The target is a DUF3253 domain-containing protein from Micrococcales, and the sequence used here may be just one domain of it. The site is mostly loops, with some strand and the edge of a helix, and the binder is an antibody Fv. Every structure and outcome below is a computational prediction, and nothing has been measured in an assay.

Target sequence: MGERGEPWWEDRSGDGFDERIAAALRALARKRNESSICPSDVARTVGGESWRAVMPDVRRVAAALADREEIVVTQKGEPVSIREARGPVRIIRGPKL

Starting design: VH: QVQLVQSGAELKKPGSSVKVSCKASGYTISSSLINWVKQAPGQGLEWIGRIFPGNDKTHYNQDFKDKATLTVDKSTNTAYMELSSLRSEDTAVYYCARQLIHRIIDWGQGTLVTVSS VL: DIQMTQSPSTLSASVGDRVTITCKASENIKNHLSWYQQKPGKAPKLLIYGASKLETGVPSRFSGSGSGTDFTLTISSLQPDDFATYYCGQTRAIPYTFGQGTKVEVK

The predicted pose of the binder on its target:
């Protein structure tokens, strides 16, 4: 919950929001290990029923984690840049997570 | 510290085969692309192919499709390239190299394969 | 297949010189161009990726520019450690392809 009692995901100010998304990305990628997750799995963890509103932030944070090799974004079974990809993507645990 | 350590030099006769290993350390091989590159004596670099160890999906340069076979053993964090029906023109240094999306970043030290009668 | 053509094939230079190597792609590769340095008996070493991004640990005297089909590697002030062969390589399309190399040697 935010400072005014709203859901914590509605408080998108500052680095704390991105850190929560990054933590969710890392946790789900570790838990699934060799299996993939969708960006929406992360968004649901962070935003619950309002997960669609969080999707752009998930993609932005995922791009940053991919740069650090903590996750790998795939499409049609091959690594892609989430910044360049069109259509559905999967996320797997990266080589340095 | 990422490292790719390749198997040692090989001296082979024409018609035989060779399997070059590439052991990864400092990262988990299963989620990063591995490329193989040929460099004949005094020549430039020629891409052989790549493998995604996560699902064993491969892509080959057409010139090597009947020559090279790429595999991975995830349990030993090791990639392999097998060259079949060796000929003198297969004499070269062979490199494995890790790829991050649009860059080929970490290279093995190379393996010299010499094919002579 | 995308052909990569480097110029010049050989370059004689002295320490302190500004060195420029060019690489031309036969079709648009956007910024999917890398530059490598190779010394005799050693593996290639990545210097520049994404046409202009400096790889970690590479000295700032190295820089890359260009996009599309025309790319340039520049060494602003050549050092003794920079005598080597340089390759460009594209990862836009399979098969990946490299330039034929540019040998930078002592004048």
């Amino acid at each position: 919950m935010g400072e005014r009692g709203e859901p914590w995901w509605e408080d998108r100010s500052g680095d704390g929001f991105d850190e929560r998304i990054a933590a969710a990305l890392r946790a789900l990628a570790r838990k699934r290990n060799e299996s993939s997750i969708c960006p929406s799995d992360v968004a649901r963890t962070v935003g619950g029923e309002s997960w669609r509103a969080v999707m752009p932030d998930v993609r932005r944070v995922a791009a940053a984690l991919a740069d650090r090799e903590e996750i790998v974004v795939t499409q049609k079974g091959e690594p892609v840049s989430i910044r360049e990809a069109r259509g559905p993507v999967r996320i797997i645990r990266g080589p340095k997570l | 510290q990422v490292q790719l350590v390749q198997s040692g030099a090989e001296l082979k006769k024409p018609g035989s085969s060779v399997k070059v290993s590439c052991k990864a350390s400092g990262y988990t091989i299963s989620s990063s692309l591995i490329n193989w590159v040929k460099q004949a004596p005094g020549q430039g670099l020629e891409w052989i192919g790549r493998i995604f160890p996560g699902n064993d999906k491969t892509h080959y340069n057409q010139d090597f499709k009947d020559k090279a076979t790429l595999t991975v053993d995830k349990s030993t964090n090791t990639a392999y390239m097998e060259l079949s029906s060796l000929r003198s023109e297969d004499t070269a240094v062979y490199y494995c190299a890790r790829q991050l999306i649009h860059r080929i970043i970490d290279w093995g030290q190379g393996t010299l394969v010499t094919v002579s009668s | 297949d995308i052909q990569m053509t480097q110029s010049p094939s050989t370059l004689s230079a002295s320490v302190g010189d500004r060195v420029t190597i060019t690489c031309k792609a036969s079709e648009n590769i956007k910024n999917h161009l890398s530059w490598y340095q190779q010394k005799p008996g050693k593996a290639p070493k990545l210097l520049i990726y994404g046409a202009s991004k400096l790889e970690t640990g590479v000295p700032s005297r190295f820089s890359g520019s260009g996009s599309g089909t025309d790319f340039t590697l520049t060494i602003s002030s050549l050092q003794p450690d920079d005598f080597a062969t340089y390759y460009c390589g594209q990862t836009r399309a399979i098969p990946y392809t490299f330039g034929q190399g540019t040998k930078v040697e002592v004048k």

Numbering runs sequentially along each chain. Binder residues are marked VH or VL, and each round is compared with the incumbent, the best design so far.

## Round 1: VH R98D

With VH R98D, the modelled interface deteriorates sharply. In the starting design, this CDR-H3 arginine forms a salt bridge with target E69, although it also lies near the positive target K96. With aspartate, no reliable binding pose emerges. A likely reason is that the charge reversal turns attraction to E69 into repulsion. The arginine stays.

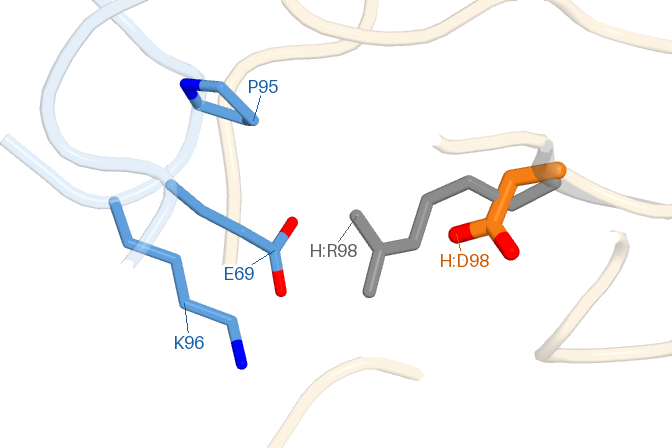
VH R98D laid onto the earlier design's pose near target E69, P95 and K96, with the old side chain gray, the new one orange and target residues blue. In every panel, a dashed line is a polar contact in that particular model; the discussion ignores those that don't recur across predictions.

## Round 2: VH L100G

VH L100G improves the modelled interface and becomes the incumbent. The CDR-H3 leucine rests against target E69, which glycine only grazes. Elsewhere, VL H32 gains a hydrogen bond to target E84, while VH T28 and VH S31 lose theirs to the backbone of target P95 and R93, respectively. The contacts do not fully explain the gain, but a purely hydrocarbon side chain may be a poor neighbour for a carboxylate.

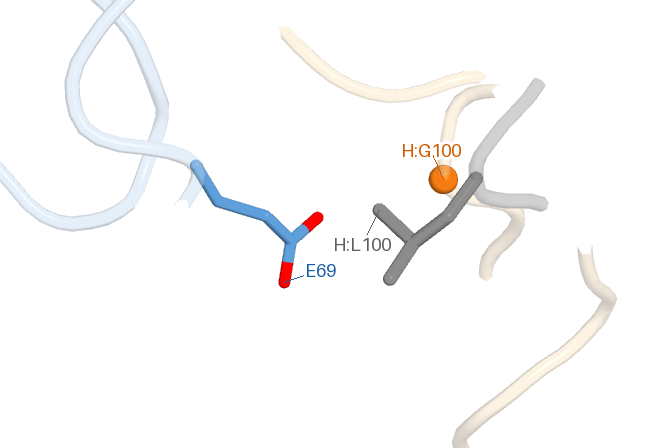
VH L100G beside target E69.

## Round 3: VH S32L and H102N

When VH S32L is combined with VH H102N, the modelled interface deteriorates. In CDR-H1, the serine brushes target E69 and P95, and leucine packs against P95. In CDR-H3, the histidine lightly touches target S81 and E84, and asparagine keeps only the faint contact with E84. Either replacement could be responsible, and neither is kept.

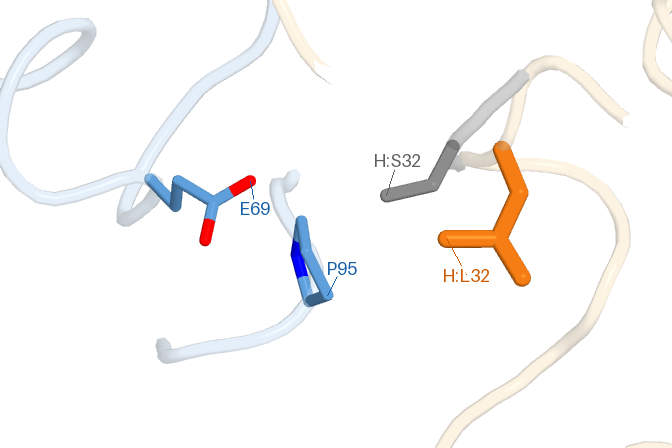
VH S32L with target E69 and P95.

## Round 4: VH G54Y

Next comes VH G54Y, and the modelled interface improves. This CDR-H2 glycine has no stable contact with the target, whereas tyrosine reaches target I92. An aromatic ring is a natural partner for that hydrophobic side chain, and covering it plausibly helps. VH S31 also recovers its hydrogen bond to the backbone of target R93. The tyrosine joins the incumbent.

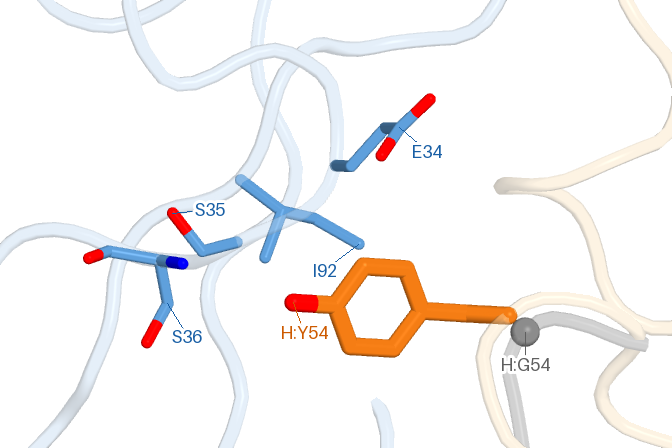
VH G54Y with target E34, S35, S36 and I92.

## Round 5: VH S31V and R98K

Pairing VH S31V with VH R98K makes the modelled interface deteriorate badly. The CDR-H1 serine bonds to the backbone of target R93 and lies against target G94. Valine packs against target I92, G94 and P95, but has no hydroxyl for that bond. Lysine preserves the salt bridge with target E69, and VH F52 loses contact with target G77. The missing hydrogen bond is a suspect, though the two replacements cannot be separated here. Both are dropped.

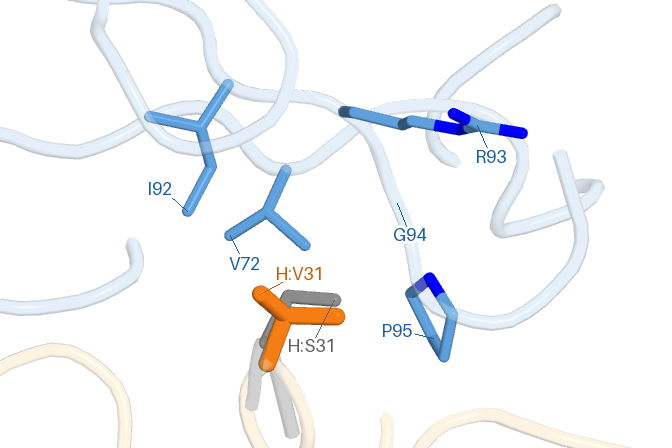
VH S31V among target V72, I92, R93, G94 and P95.

## Round 6: VH S32L

VH S32L is now tried alone, and the modelled interface deteriorates steeply. Leucine again trades the serine's light contacts with target E69 and P95 for packing on P95. This time its neighbour, VH S31, loses the hydrogen bond to target R93. The extra bulk may shift CDR-H1 out of position, so the serine remains.

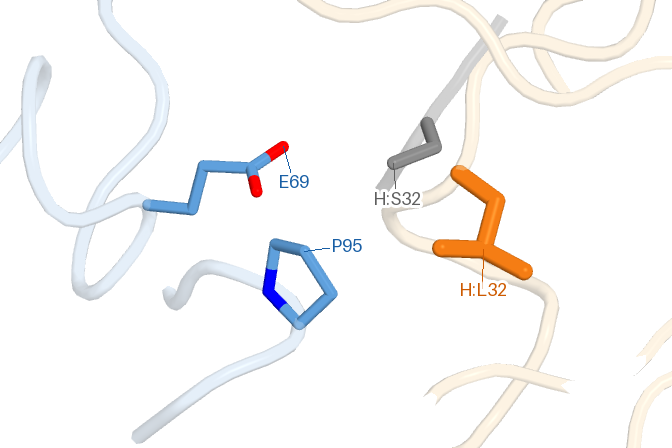
VH S32L next to target E69 and P95.

## Round 7: VH I29F and G100H

Together, VH I29F and VH G100H improve the modelled interface, and both are carried forward. Position 29 in CDR-H1 has no lasting target contact with either side chain, so any effect there is presumably indirect. At position 100, where glycine hardly meets target E69, histidine packs against it and hydrogen bonds to the backbone of target A66. A polar ring seems better suited to this spot than the original leucine, although neither replacement can be credited alone.

The surroundings adjust too. VH T28 and VH S31 gain packing on target P95, and VH H102 bonds to target E84, while VH I101 leaves target P79 and V80.

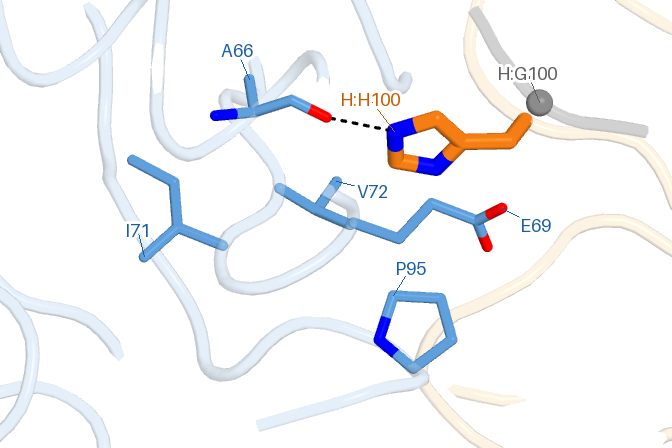
VH G100H with target A66, E69, I71, V72 and P95.

## Round 8: VH Y54I

VH Y54I leaves the modelled interface essentially unchanged. Isoleucine lies against target E34, where tyrosine covers target I92. Target E34 also gains a hydrogen bond from VH S30 and a salt bridge from VH K74. These new contacts may offset the lost one, suggesting that this position can be useful in more than one way. The incumbent keeps its tyrosine.

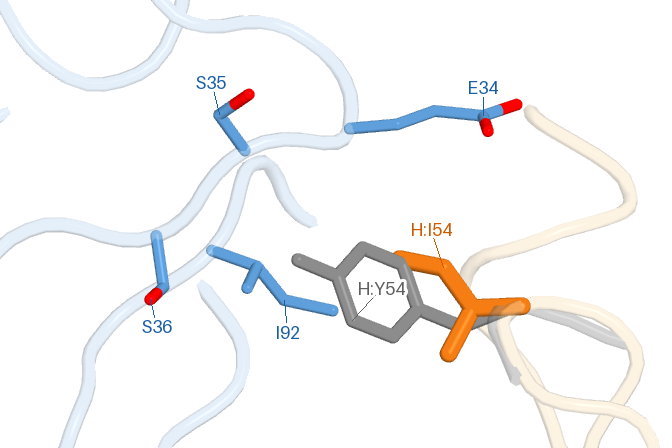
VH Y54I with target E34, S35, S36 and I92.

## Round 9: VH T28L and H100Y

With VH T28L and VH H100Y, the modelled interface holds about level. In CDR-H1, leucine retains the threonine's packing and backbone hydrogen bond with target P95, and adds contact with target R93. Tyrosine retains the histidine's contacts with target A66 and E69, adds a bond to the backbone of target I71, and packs against target A66, V72 and P95. VH I101 also regains target V80. The contacts do not explain why all this brings no gain, and the incumbent stands.

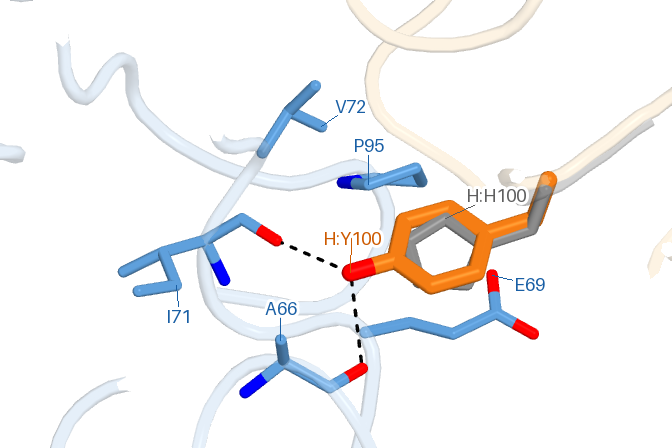
VH H100Y with target A66, E69, I71, V72 and P95.

## Round 10: VH S31E and S32G

The modelled interface deteriorates when VH S31E and VH S32G go in together. Glutamate packs along target R93, G94 and P95, but lacks the serine's bond to the R93 backbone. Glycine, like the serine it replaces, just skims P95. VH T28 gains a hydrogen bond to the P95 backbone, which is evidently not enough. Lost bonding or a floppier loop could be to blame, and the pair is set aside.

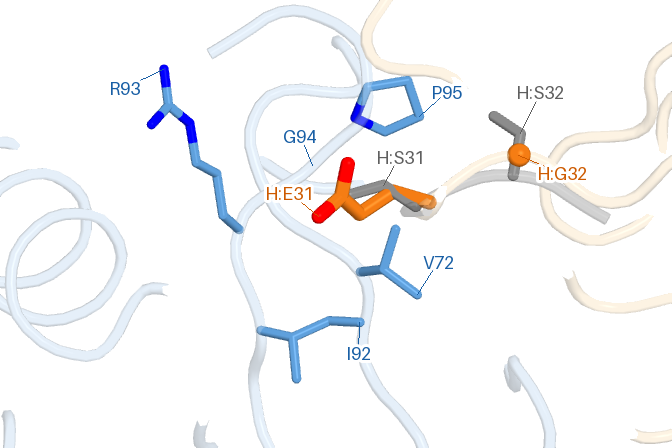
VH S31E and S32G near target V72, I92, R93, G94 and P95.

## Round 11: VH S31I

Under VH S31I alone, the modelled interface deteriorates severely. Isoleucine keeps the serine's packing on target G94 and P95 and extends it to target V72 and I92, but the hydrogen bond to target R93 disappears. Even new packing and a backbone bond from VH Y54 to target E34 fail to compensate. The inference is that covering this stretch of backbone without offering it a polar partner is costly. Serine stays.

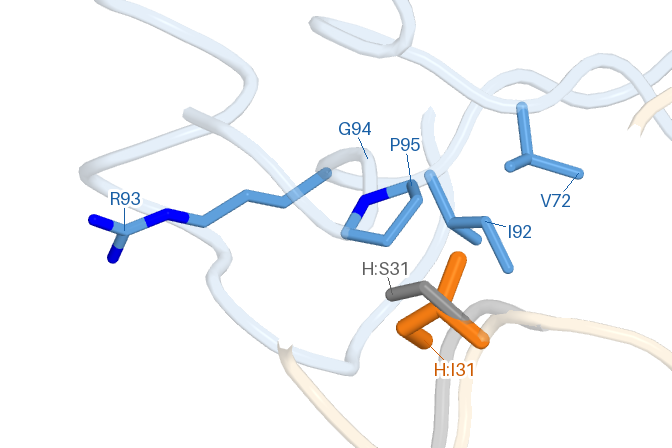
VH S31I among target V72, I92, R93, G94 and P95.

## Round 12: VH S31D and L33M

This round makes VH S31D and VH L33M, and the modelled interface deteriorates. Aspartate still lies against target G94 and P95 but loses the bond to target R93, perhaps because a carboxylate cannot donate a hydrogen as serine can. Methionine, also in CDR-H1, packs on target P79 as leucine does, and VH F52 loses contact with target T74. The cost cannot be assigned to one replacement, and neither is adopted.

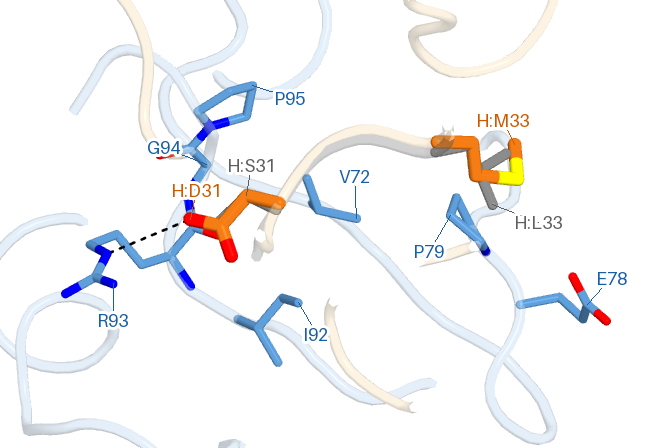
VH S31D and L33M with target V72, E78, P79, I92, R93, G94 and P95.

## Round 13: VH S31Q

After VH S31Q, the modelled interface is much the same. Glutamine reproduces the serine's bond to the backbone of target R93 and its packing on target G94 and P95, although VH F52 slips off target T74. Since a longer side chain with a hydrogen bond donor is tolerated, bonding appears to matter more here than small size. The incumbent is unchanged.

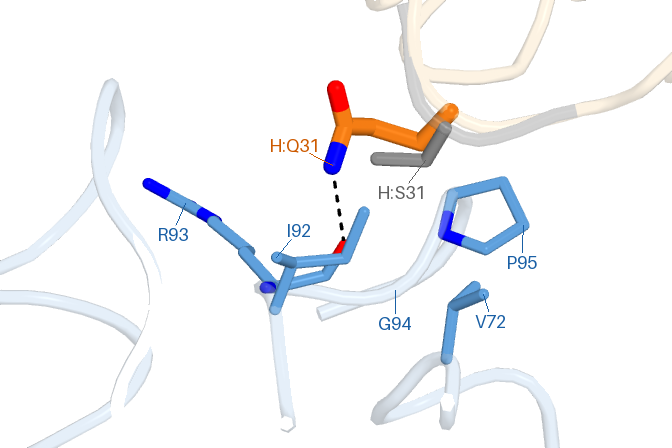
VH S31Q among target V72, I92, R93, G94 and P95.

## Round 14: VH S32E

VH S32E causes the modelled interface to deteriorate. Glutamate packs against target P95, which serine only grazes, but brings a negative charge close to target E69. Repulsion probably contributes, and as with leucine, firmer contact with the proline yields no net benefit. Serine is retained.

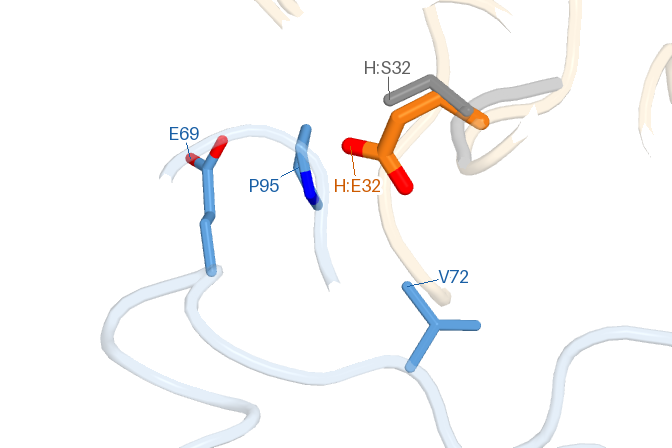
VH S32E near target E69, V72 and P95.

## Round 15: VH R98Y

With VH R98Y, the modelled interface deteriorates. Tyrosine packs against target E69 and hydrogen bonds to it, replacing the salt bridge and removing the positive charge near target K96. VH S31 gains contact with target I92 and loses target P95. A neutral bond seems an incomplete substitute for the charge pair, so arginine stays.

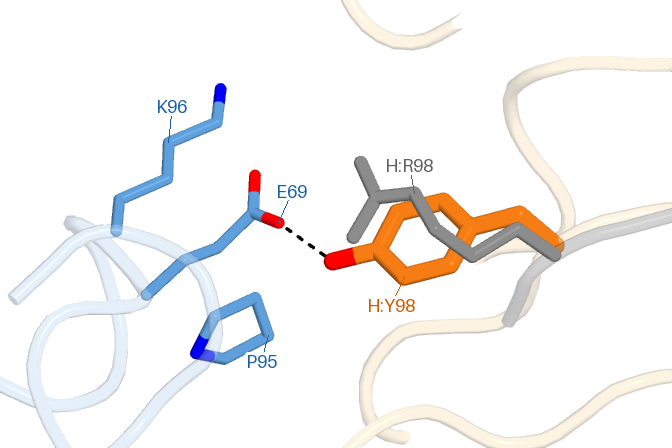
VH R98Y with target E69, P95 and K96.

## The resulting design

The best design overall comes from round 7 and differs from the start by VH I29F, G54Y and L100H. It has a confidently predicted pose, and its modelled interface is greatly improved over the start.

Final design: VH: QVQLVQSGAELKKPGSSVKVSCKASGYTFSSSLINWVKQAPGQGLEWIGRIFPYNDKTHYNQDFKDKATLTVDKSTNTAYMELSSLRSEDTAVYYCARQHIHRIIDWGQGTLVTVSS VL: DIQMTQSPSTLSASVGDRVTITCKASENIKNHLSWYQQKPGKAPKLLIYGASKLETGVPSRFSGSGSGTDFTLTISSLQPDDFATYYCGQTRAIPYTFGQGTKVEVK

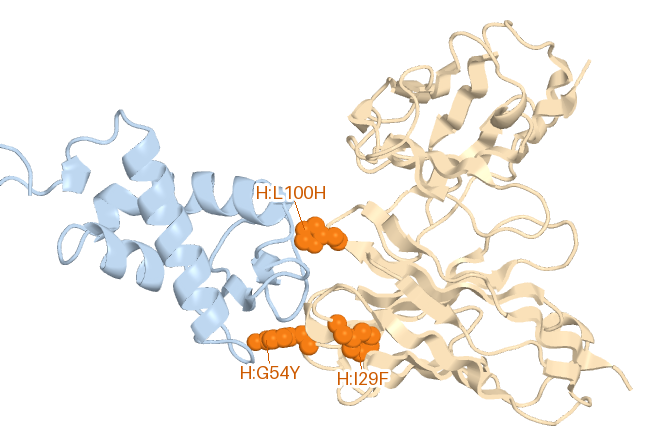
The whole final complex, with the target pale blue, the binder pale orange and the side chains that differ from the start as orange spheres.

## What this target wants

The predictions favor meeting the target's glutamates with positive or polar side chains. Target E69 pairs with VH R98 and VH R103, and a polar ring at VH 100 can cover it while bonding to the backbone of target A66. Target E78 is held by VH R50, K57 and H59, and target E84 by VH H102 and VL H32.

Along target R93 to P95, the predictions favor a hydrogen bond donor at VH 31, either serine or glutamine, and the small serine at VH 32, with VH Y27 and T28 against the proline. VH L33 and F52 supply nonpolar packing on target P79, and VH 54 does better with tyrosine or isoleucine than with glycine.

The changes to avoid, by these predictions, are acidic side chains near target E69, loss of the charge at VH 98, branched hydrophobic or acidic residues at VH 31, and bulk at VH 32. Extra packing is not expected to strengthen binding when it displaces a well-placed polar interaction.